The starting design was a 119-residue nanobody that sat against the FKBP-type PPIase domain of trigger factor from Mycoplasmoides gallisepticum, touching it with all three CDR loops. Every structure and binding effect described here came from computation, with none measured in an experiment.

Target sequence: GDIAFLDFSGEIDNKAFEGGKAKNYELEIGSNSFIPGFEDQMVGMKVGEKRDLNLTFPKDYHEKTYAGKPVLFKVKLNSIKEVQLP

Starting nanobody: QVKLQESGGGLVQPGGSLRLSCASSVPISHIMALGWYRQAPGKQRELVAGIMGRVIIHYADSVKGRFTISRDDAKNTVFLQMNSLTTEDTAVYYCNAEAYIRGRTVNYWGQGTQVTVSS

Structure prediction before any mutation:
Amino acid sequence: GDIAFLDFSGEIDNKAFEGGKAKNYELEIGSNSFIPGFEDQMVGMKVGEKRDLNLTFPKDYHEKTYAGKPVLFKVKLNSIKEVQLP
Amino acid sequence: QVKLQESGGGLVQPGGSLRLSCASSVPISHIMALGWYRQAPGKQRELVAGIMGRVIIHYADSVKGRFTISRDDAKNTVFLQMNSLTTEDTAVYYCNAEAYIRGRTVNYWGQGTQVTVSS
């Protein structure tokens, strides 16, 4: 439910890739709207903290050149916004 | 279950444009990846464009620079803007959603919309 605002940069095979970088990206916690495991590896992050997330694209991901590949996301947590339920 | 409904297909002349829409029965803000595929007669279904989150976007080489995938989360709709169409773009276009549910990816497909590029 909460919204995390993040900077991140991603690398596959030690190389940046298109769309792998963002500033102040809005991520709703619990939405599962990004690469699997991203939110799980953020558990315990403090505002201002930087953390490297080691993840893997799903094996059935639509881009075959990325499917199943390890990806490193370097993440900075900028802020968290608490979302009030309706 | 996620229901996807495509619209906007039709007959268009070479060099023309079409905009496809895909309406989702659930918030697309809670979907891992969204995409457009196409299948021409006698061909296998192929990815045209895909988006993970709001930033990781892929296009087939044959459509780069001509097609643009986009999304409007408030309307639960995914779009494919298709410009500079050629006869080789003639196909049924399918909307796809990849949802991450209980540790697994699940794929949902629309019924398809026909795009025909012909003089």

Residues are numbered sequentially along each chain, without an antibody numbering scheme. In the binder's CDR2, M52, V55 and I56 covered a largely aromatic patch that included target F8, F17, Y25, F34 and F57, while H58 lay against target Y61, E63 and Y66. CDR1 supplied a hydrogen bond from H30 to target E28, and framework residue L47 rested on target H62. In CDR3, Y100 met target N32 and P36, and E98, T105 and N107 gathered around target D60.

The first design carried G50S in CDR2, where the glycine only grazed target H62. Predicted binding worsened relative to the starting design. The serine lay against H62 and hydrogen-bonded to it, and nearby contacts rearranged, with binder Y100 leaving target N32 and picking up P58. A side chain here may have crowded the interface enough to cost more than the new bond returned. The glycine was kept.

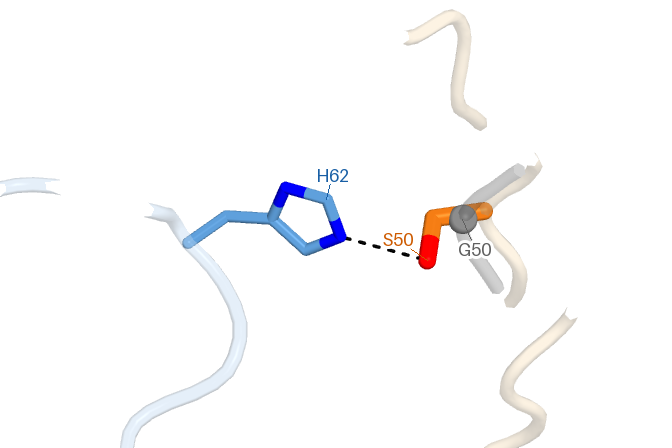
G50S is shown beside target H62, with the old side chain in gray, the new one in orange and target residues in blue. In every panel, a dashed line is a polar contact in that particular model; the text follows the consensus of the predictions, so the two can differ.

T105A changed a CDR3 threonine that rested on target P58 and hydrogen-bonded to target D60. Computed affinity decreased sharply relative to the starting design. The alanine kept only a faint contact with D60, and binder Y100 came away from target N32. Alanine has neither the hydroxyl nor the reach of threonine, so the loss of both polar and nonpolar contact probably explained the drop. The change was discarded.

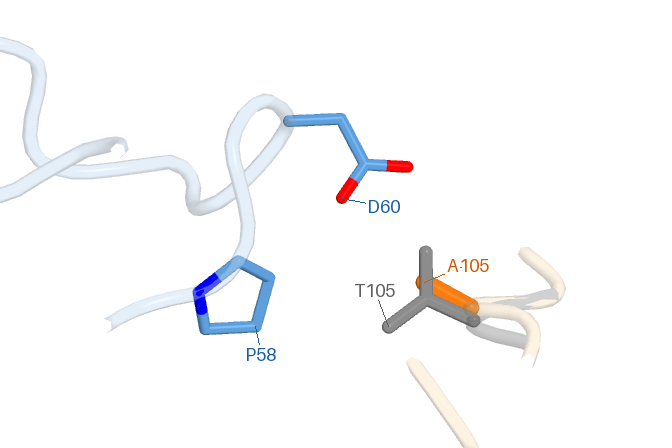
T105A is shown with target P58 and D60.

N107S shortened another CDR3 residue that hydrogen-bonded to target D60. Relative to the starting design, it was predicted to disfavor complex formation. The serine made no lasting contact with the target, and new contacts elsewhere, binder I56 with target Y66 and binder E98 with target H62, did not compensate. Serine can form hydrogen bonds, but it was probably too short to reach D60 from here.

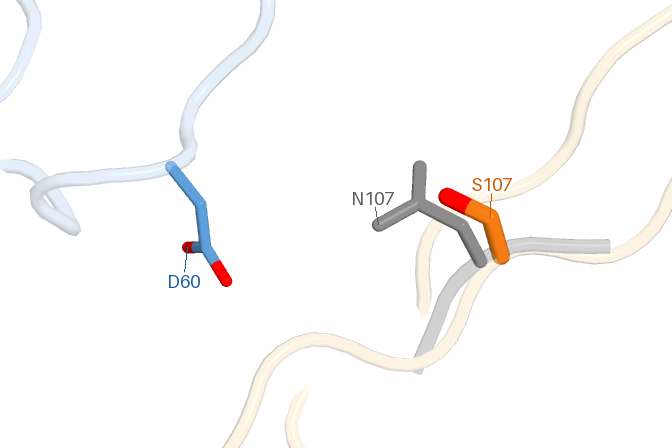
N107S is shown next to target D60.

In CDR1, M32A trimmed a methionine that lay across target P36 and P58. This variant roughly tied with the starting design on predicted affinity. The alanine touched target S33 instead, while binder Y100 picked up P58 and binder H58 gained a hydrogen bond to target Y61. Such adjustments may have offset the missing side chain. With no clear gain, the methionine stayed.

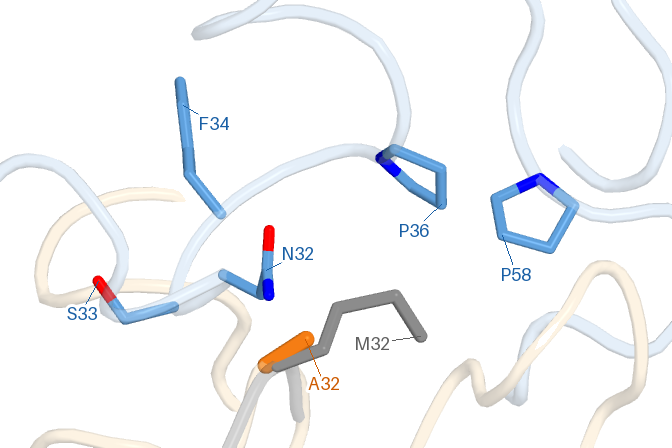
M32A is shown among target N32, S33, F34, P36 and P58.

E98L replaced a CDR3 glutamate that sat close to target D60, another acidic residue. In the model, this design bound the target more tightly than the starting one. The leucine settled against D60. Binder M32 also reached target F34, and binder H58 hydrogen-bonded to target Y61 and touched H62, although binder V55 lost target F34. The likely benefit was that an uncharged side chain filled the space without repelling the aspartate. E98L became the best design so far.

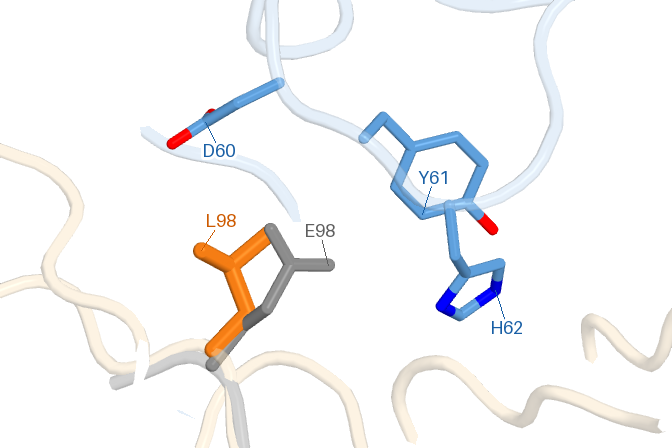
E98L is shown with target D60, Y61 and H62.

On that background, N107H exchanged the asparagine that hydrogen-bonded to target D60 for histidine. The change made predicted binding stronger. The histidine lay against D60 and hydrogen-bonded to its backbone, and binder L98 gained contact with target Y61. An imidazole ring offers both a flat surface and polar nitrogens, which plausibly let it hold a residue that serine had failed to engage. E98L+N107H became the best design so far.

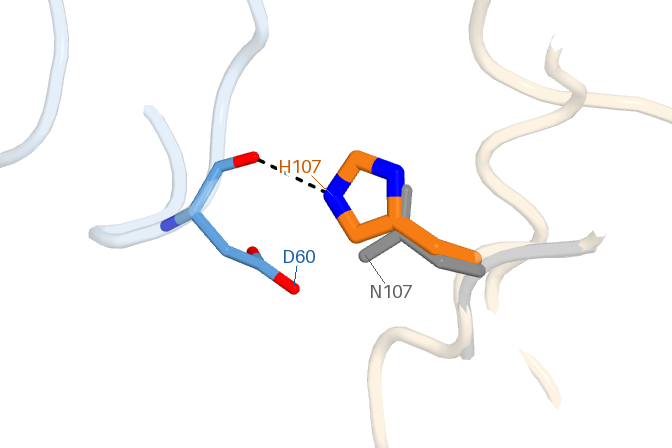
N107H is shown beside target D60.

I56V removed one carbon from a CDR2 isoleucine in contact with target F17, G19 and F34. Predicted binding held at about the level of the best design so far. The valine gave up G19 but still met both phenylalanines, and binder H58 touched target H62. The extra carbon apparently mattered little, and the change was not carried forward.

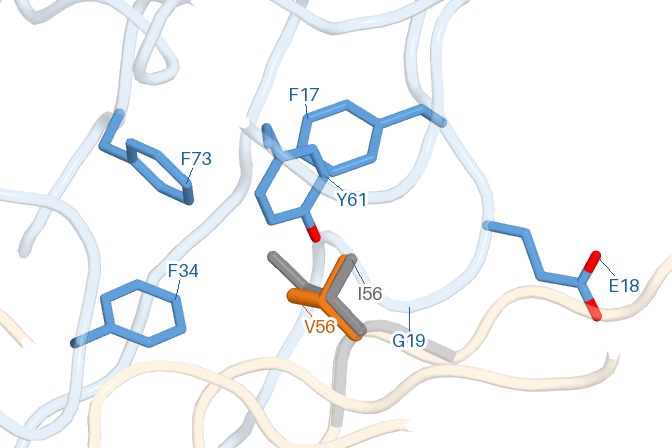
I56V is shown among target F17, E18, G19, F34, Y61 and F73.

L98R put arginine in place of the CDR3 leucine that lay against target D60 and Y61. Computed affinity fell steeply relative to the best design so far. No reliable binding arrangement emerged, so there were no new contacts to interpret. A positive charge near an aspartate might seem attractive, but arginine is long and costly to strip of water, and it may not have suited this space. Leucine was retained.

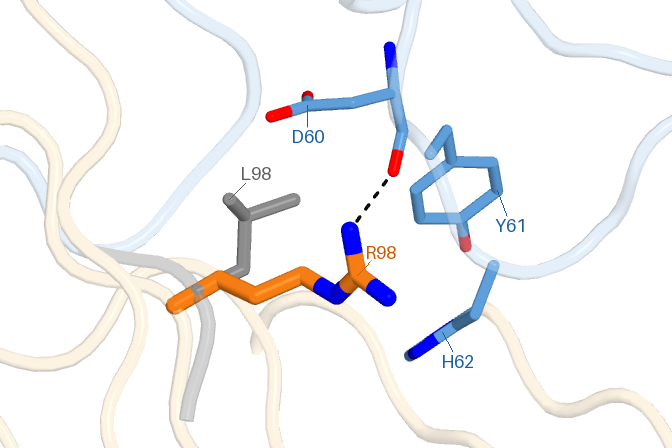
L98R is shown with target D60, Y61 and H62.

I51L moved the branch point of a CDR2 residue that only brushed target H62. Relative to the best design so far, it strongly disfavored the complex in the model. The backbone at position 51 now hydrogen-bonded to H62, but binder I56 lost target F17, and binder H58 lost both its hydrogen bond to target Y61 and its contact with Y66. The isoleucine, which was kept, probably helped to hold CDR2 in shape.

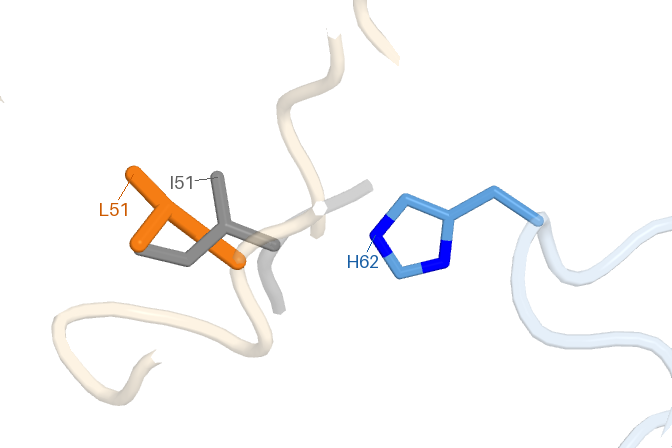
I51L is shown near target H62.

H58L replaced the CDR2 histidine that hydrogen-bonded to target Y61 and nestled against Y61, E63 and Y66. Against the best design so far, the variant lost heavily on predicted affinity and was set aside. Leucine touched the same residues but could not make the hydrogen bond, and the backbone of binder R54 lost its bond to target Y25. Extra nonpolar contacts formed elsewhere, yet they seemed a poor substitute for these polar links.

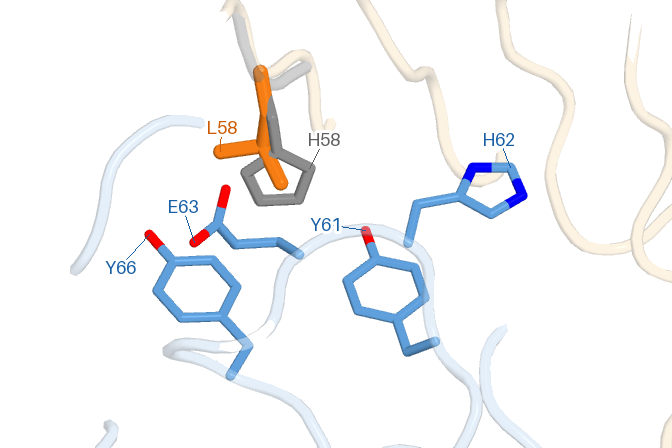
H58L is shown with target Y61, H62, E63 and Y66.

H58Y placed tyrosine at the same site, where histidine met target Y61, E63 and Y66. This design was expected to bind far more loosely than the best design so far. The tyrosine touched only E63 and made no hydrogen bond to Y61, although binder Y37 and N96 gained contacts with target H62. Together with the leucine result, this suggested that the site needed histidine's combination of compact size and hydrogen-bonding geometry. H58 stayed.

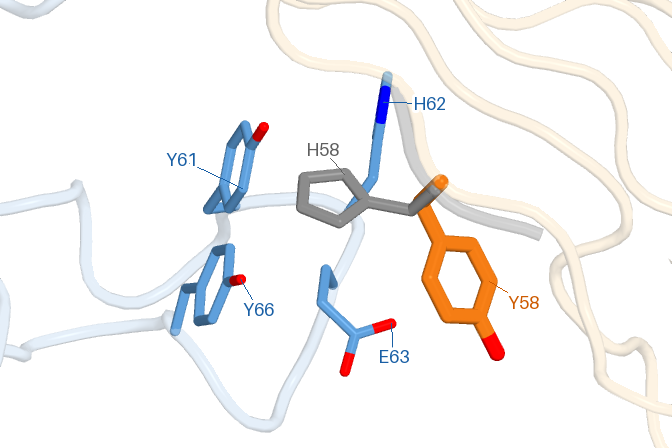
H58Y is shown with target Y61, H62, E63 and Y66.

G50I introduced a branched hydrocarbon side chain at the CDR2 glycine that skimmed target H62. It made modelled binding much weaker than that of the best design so far. The isoleucine pressed on target Y61 and H62, and other binder residues closed around H62, but binder R54 lost its backbone hydrogen bond to target Y25. Serine and isoleucine had both added contacts and both fared worse, which suggested little room for a side chain. Glycine again remained.

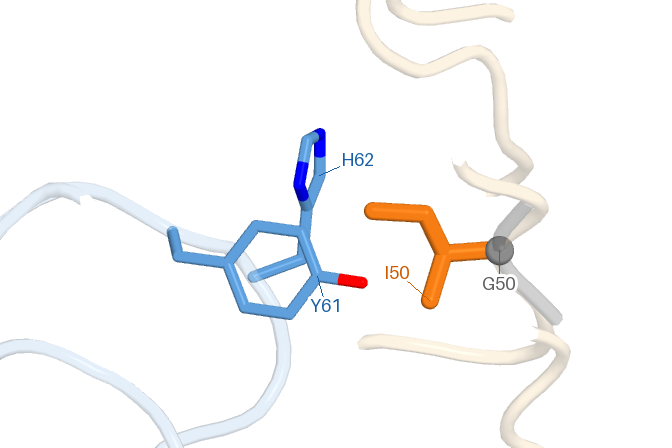
G50I is shown beside target Y61 and H62.

I56T brought a hydroxyl to the CDR2 position where isoleucine touched target F17, G19 and F34. Predicted binding held about level with the best design so far. The threonine left the phenylalanines but stayed against G19 and hydrogen-bonded to its backbone, while binder H107 gained a further bond to target D60. Polar gains appeared to balance nonpolar losses, and the change was not adopted.

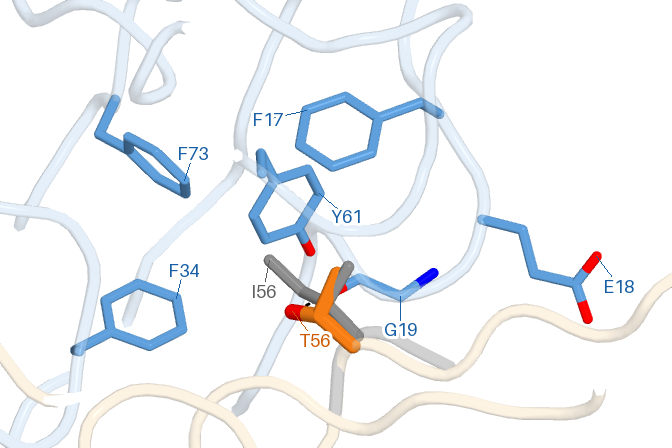
I56T is shown among target F17, E18, G19, F34, Y61 and F73.

M52L altered the CDR2 methionine lodged among target F34, I35, F57 and Y61. Computed affinity roughly matched that of the best design so far. Leucine lost I35 but kept the aromatic partners, and binder H107 again added a hydrogen bond to target D60. A hydrophobic side chain of similar volume seemed sufficient here, though it offered no advantage, so methionine remained.

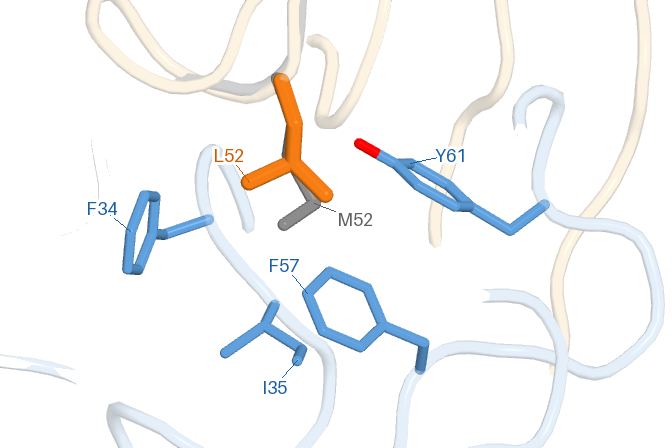
M52L is shown among target F34, I35, F57 and Y61.

V55T swapped a methyl group for a hydroxyl on the CDR2 valine that contacted target F8, G19 and Y25. Relative to the best design so far, it was predicted to favor complex formation. The threonine gave up F8, stayed against G19 and Y25, and hydrogen-bonded to the G19 backbone. Having nearly the shape of valine, it probably satisfied a backbone polar group with little disturbance to the fit. E98L+N107H+V55T became the best design so far.

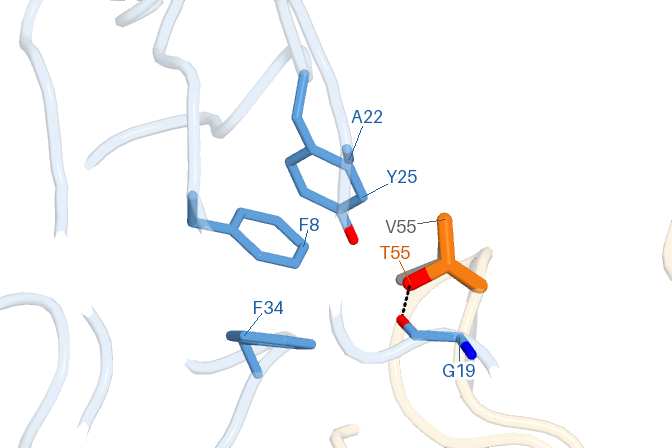
V55T is shown among target F8, G19, A22, Y25 and F34.

G53Y added an aromatic ring to a CDR2 glycine that lay just within reach of target Y25, S33 and F34. Against the best design so far, the variant lost by a wide margin on predicted affinity. The tyrosine met target F8, Y25 and F34, but binder M52 lost target I35, and binder R54 lost a hydrogen bond to the backbone of target E26. The ring may have displaced its neighbors, or the loop may have needed glycine's backbone freedom. The change was dropped.

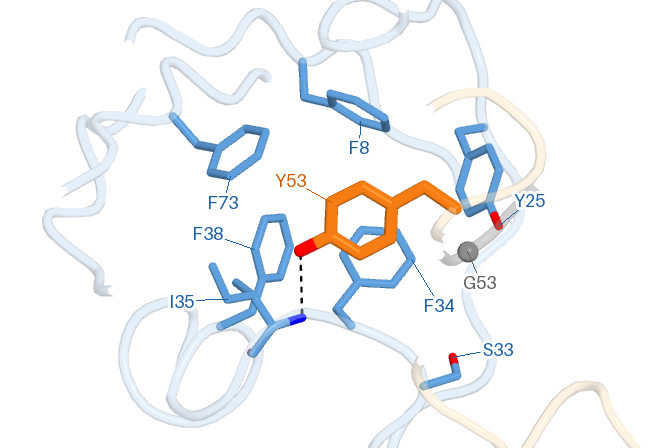
G53Y is shown among target F8, Y25, S33, F34, I35, F38 and F73.

A33W enlarged a CDR1 alanine that made only glancing contact with target Y61 and H62. In the model, this design bound much more loosely than the best design so far. The tryptophan lay against both residues, but the nanobody shifted on the target. Binder M32 lost target F34, and binder L98 lost target D60 and Y61. The indole probably acted as a wedge, and alanine was kept.

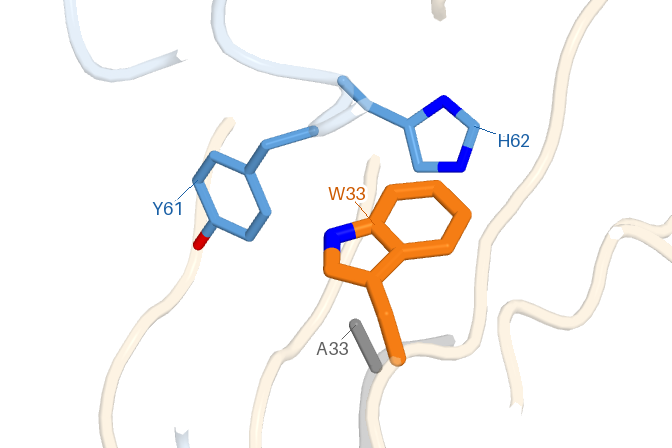
A33W is shown beside target Y61 and H62.

The best design overall was V55T+E98L+N107H. Its predicted binding was far better than that of the starting design, and its interface was modelled with confidence.

Final nanobody: QVKLQESGGGLVQPGGSLRLSCASSVPISHIMALGWYRQAPGKQRELVAGIMGRTIIHYADSVKGRFTISRDDAKNTVFLQMNSLTTEDTAVYYCNALAYIRGRTVHYWGQGTQVTVSS

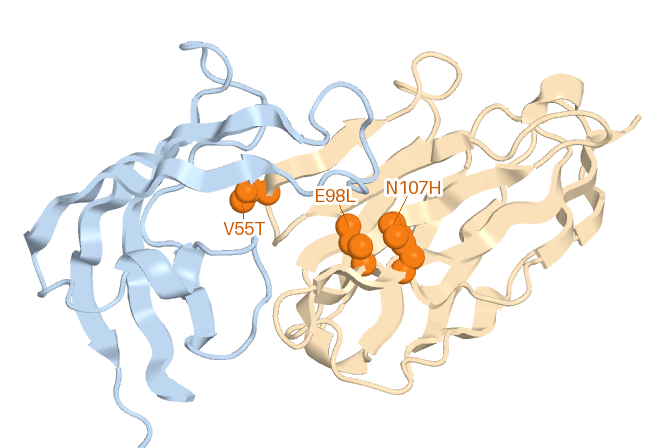
The whole final complex is shown with the target in pale blue, the binder in pale orange and the side chains that differ from the start as orange spheres.

Taken together, the predictions favored a binder that held the target loop around D60 while covering the neighboring aromatic patch. Around D60, they preferred an uncharged leucine at binder position 98, a threonine at 105 that also reached target P58, and a histidine at 107 that combined close contact with hydrogen bonding. Along the same target loop, binder position 58 was best served by a histidine bonded to target Y61.

Over the aromatic patch, the predictions favored a threonine at binder position 55 to engage the backbone of target G19, and accepted either methionine or leucine at 52. Binder position 56 tolerated isoleucine, valine or threonine, and position 32 tolerated alanine.

The predictions disfavored glutamate or arginine at binder position 98, shorter side chains at 105 and 107, leucine in place of I51, and added bulk at G50, G53 or A33. At those small residues, every enlargement made new contacts yet weakened predicted binding, so a new contact was best judged alongside what it disturbed elsewhere.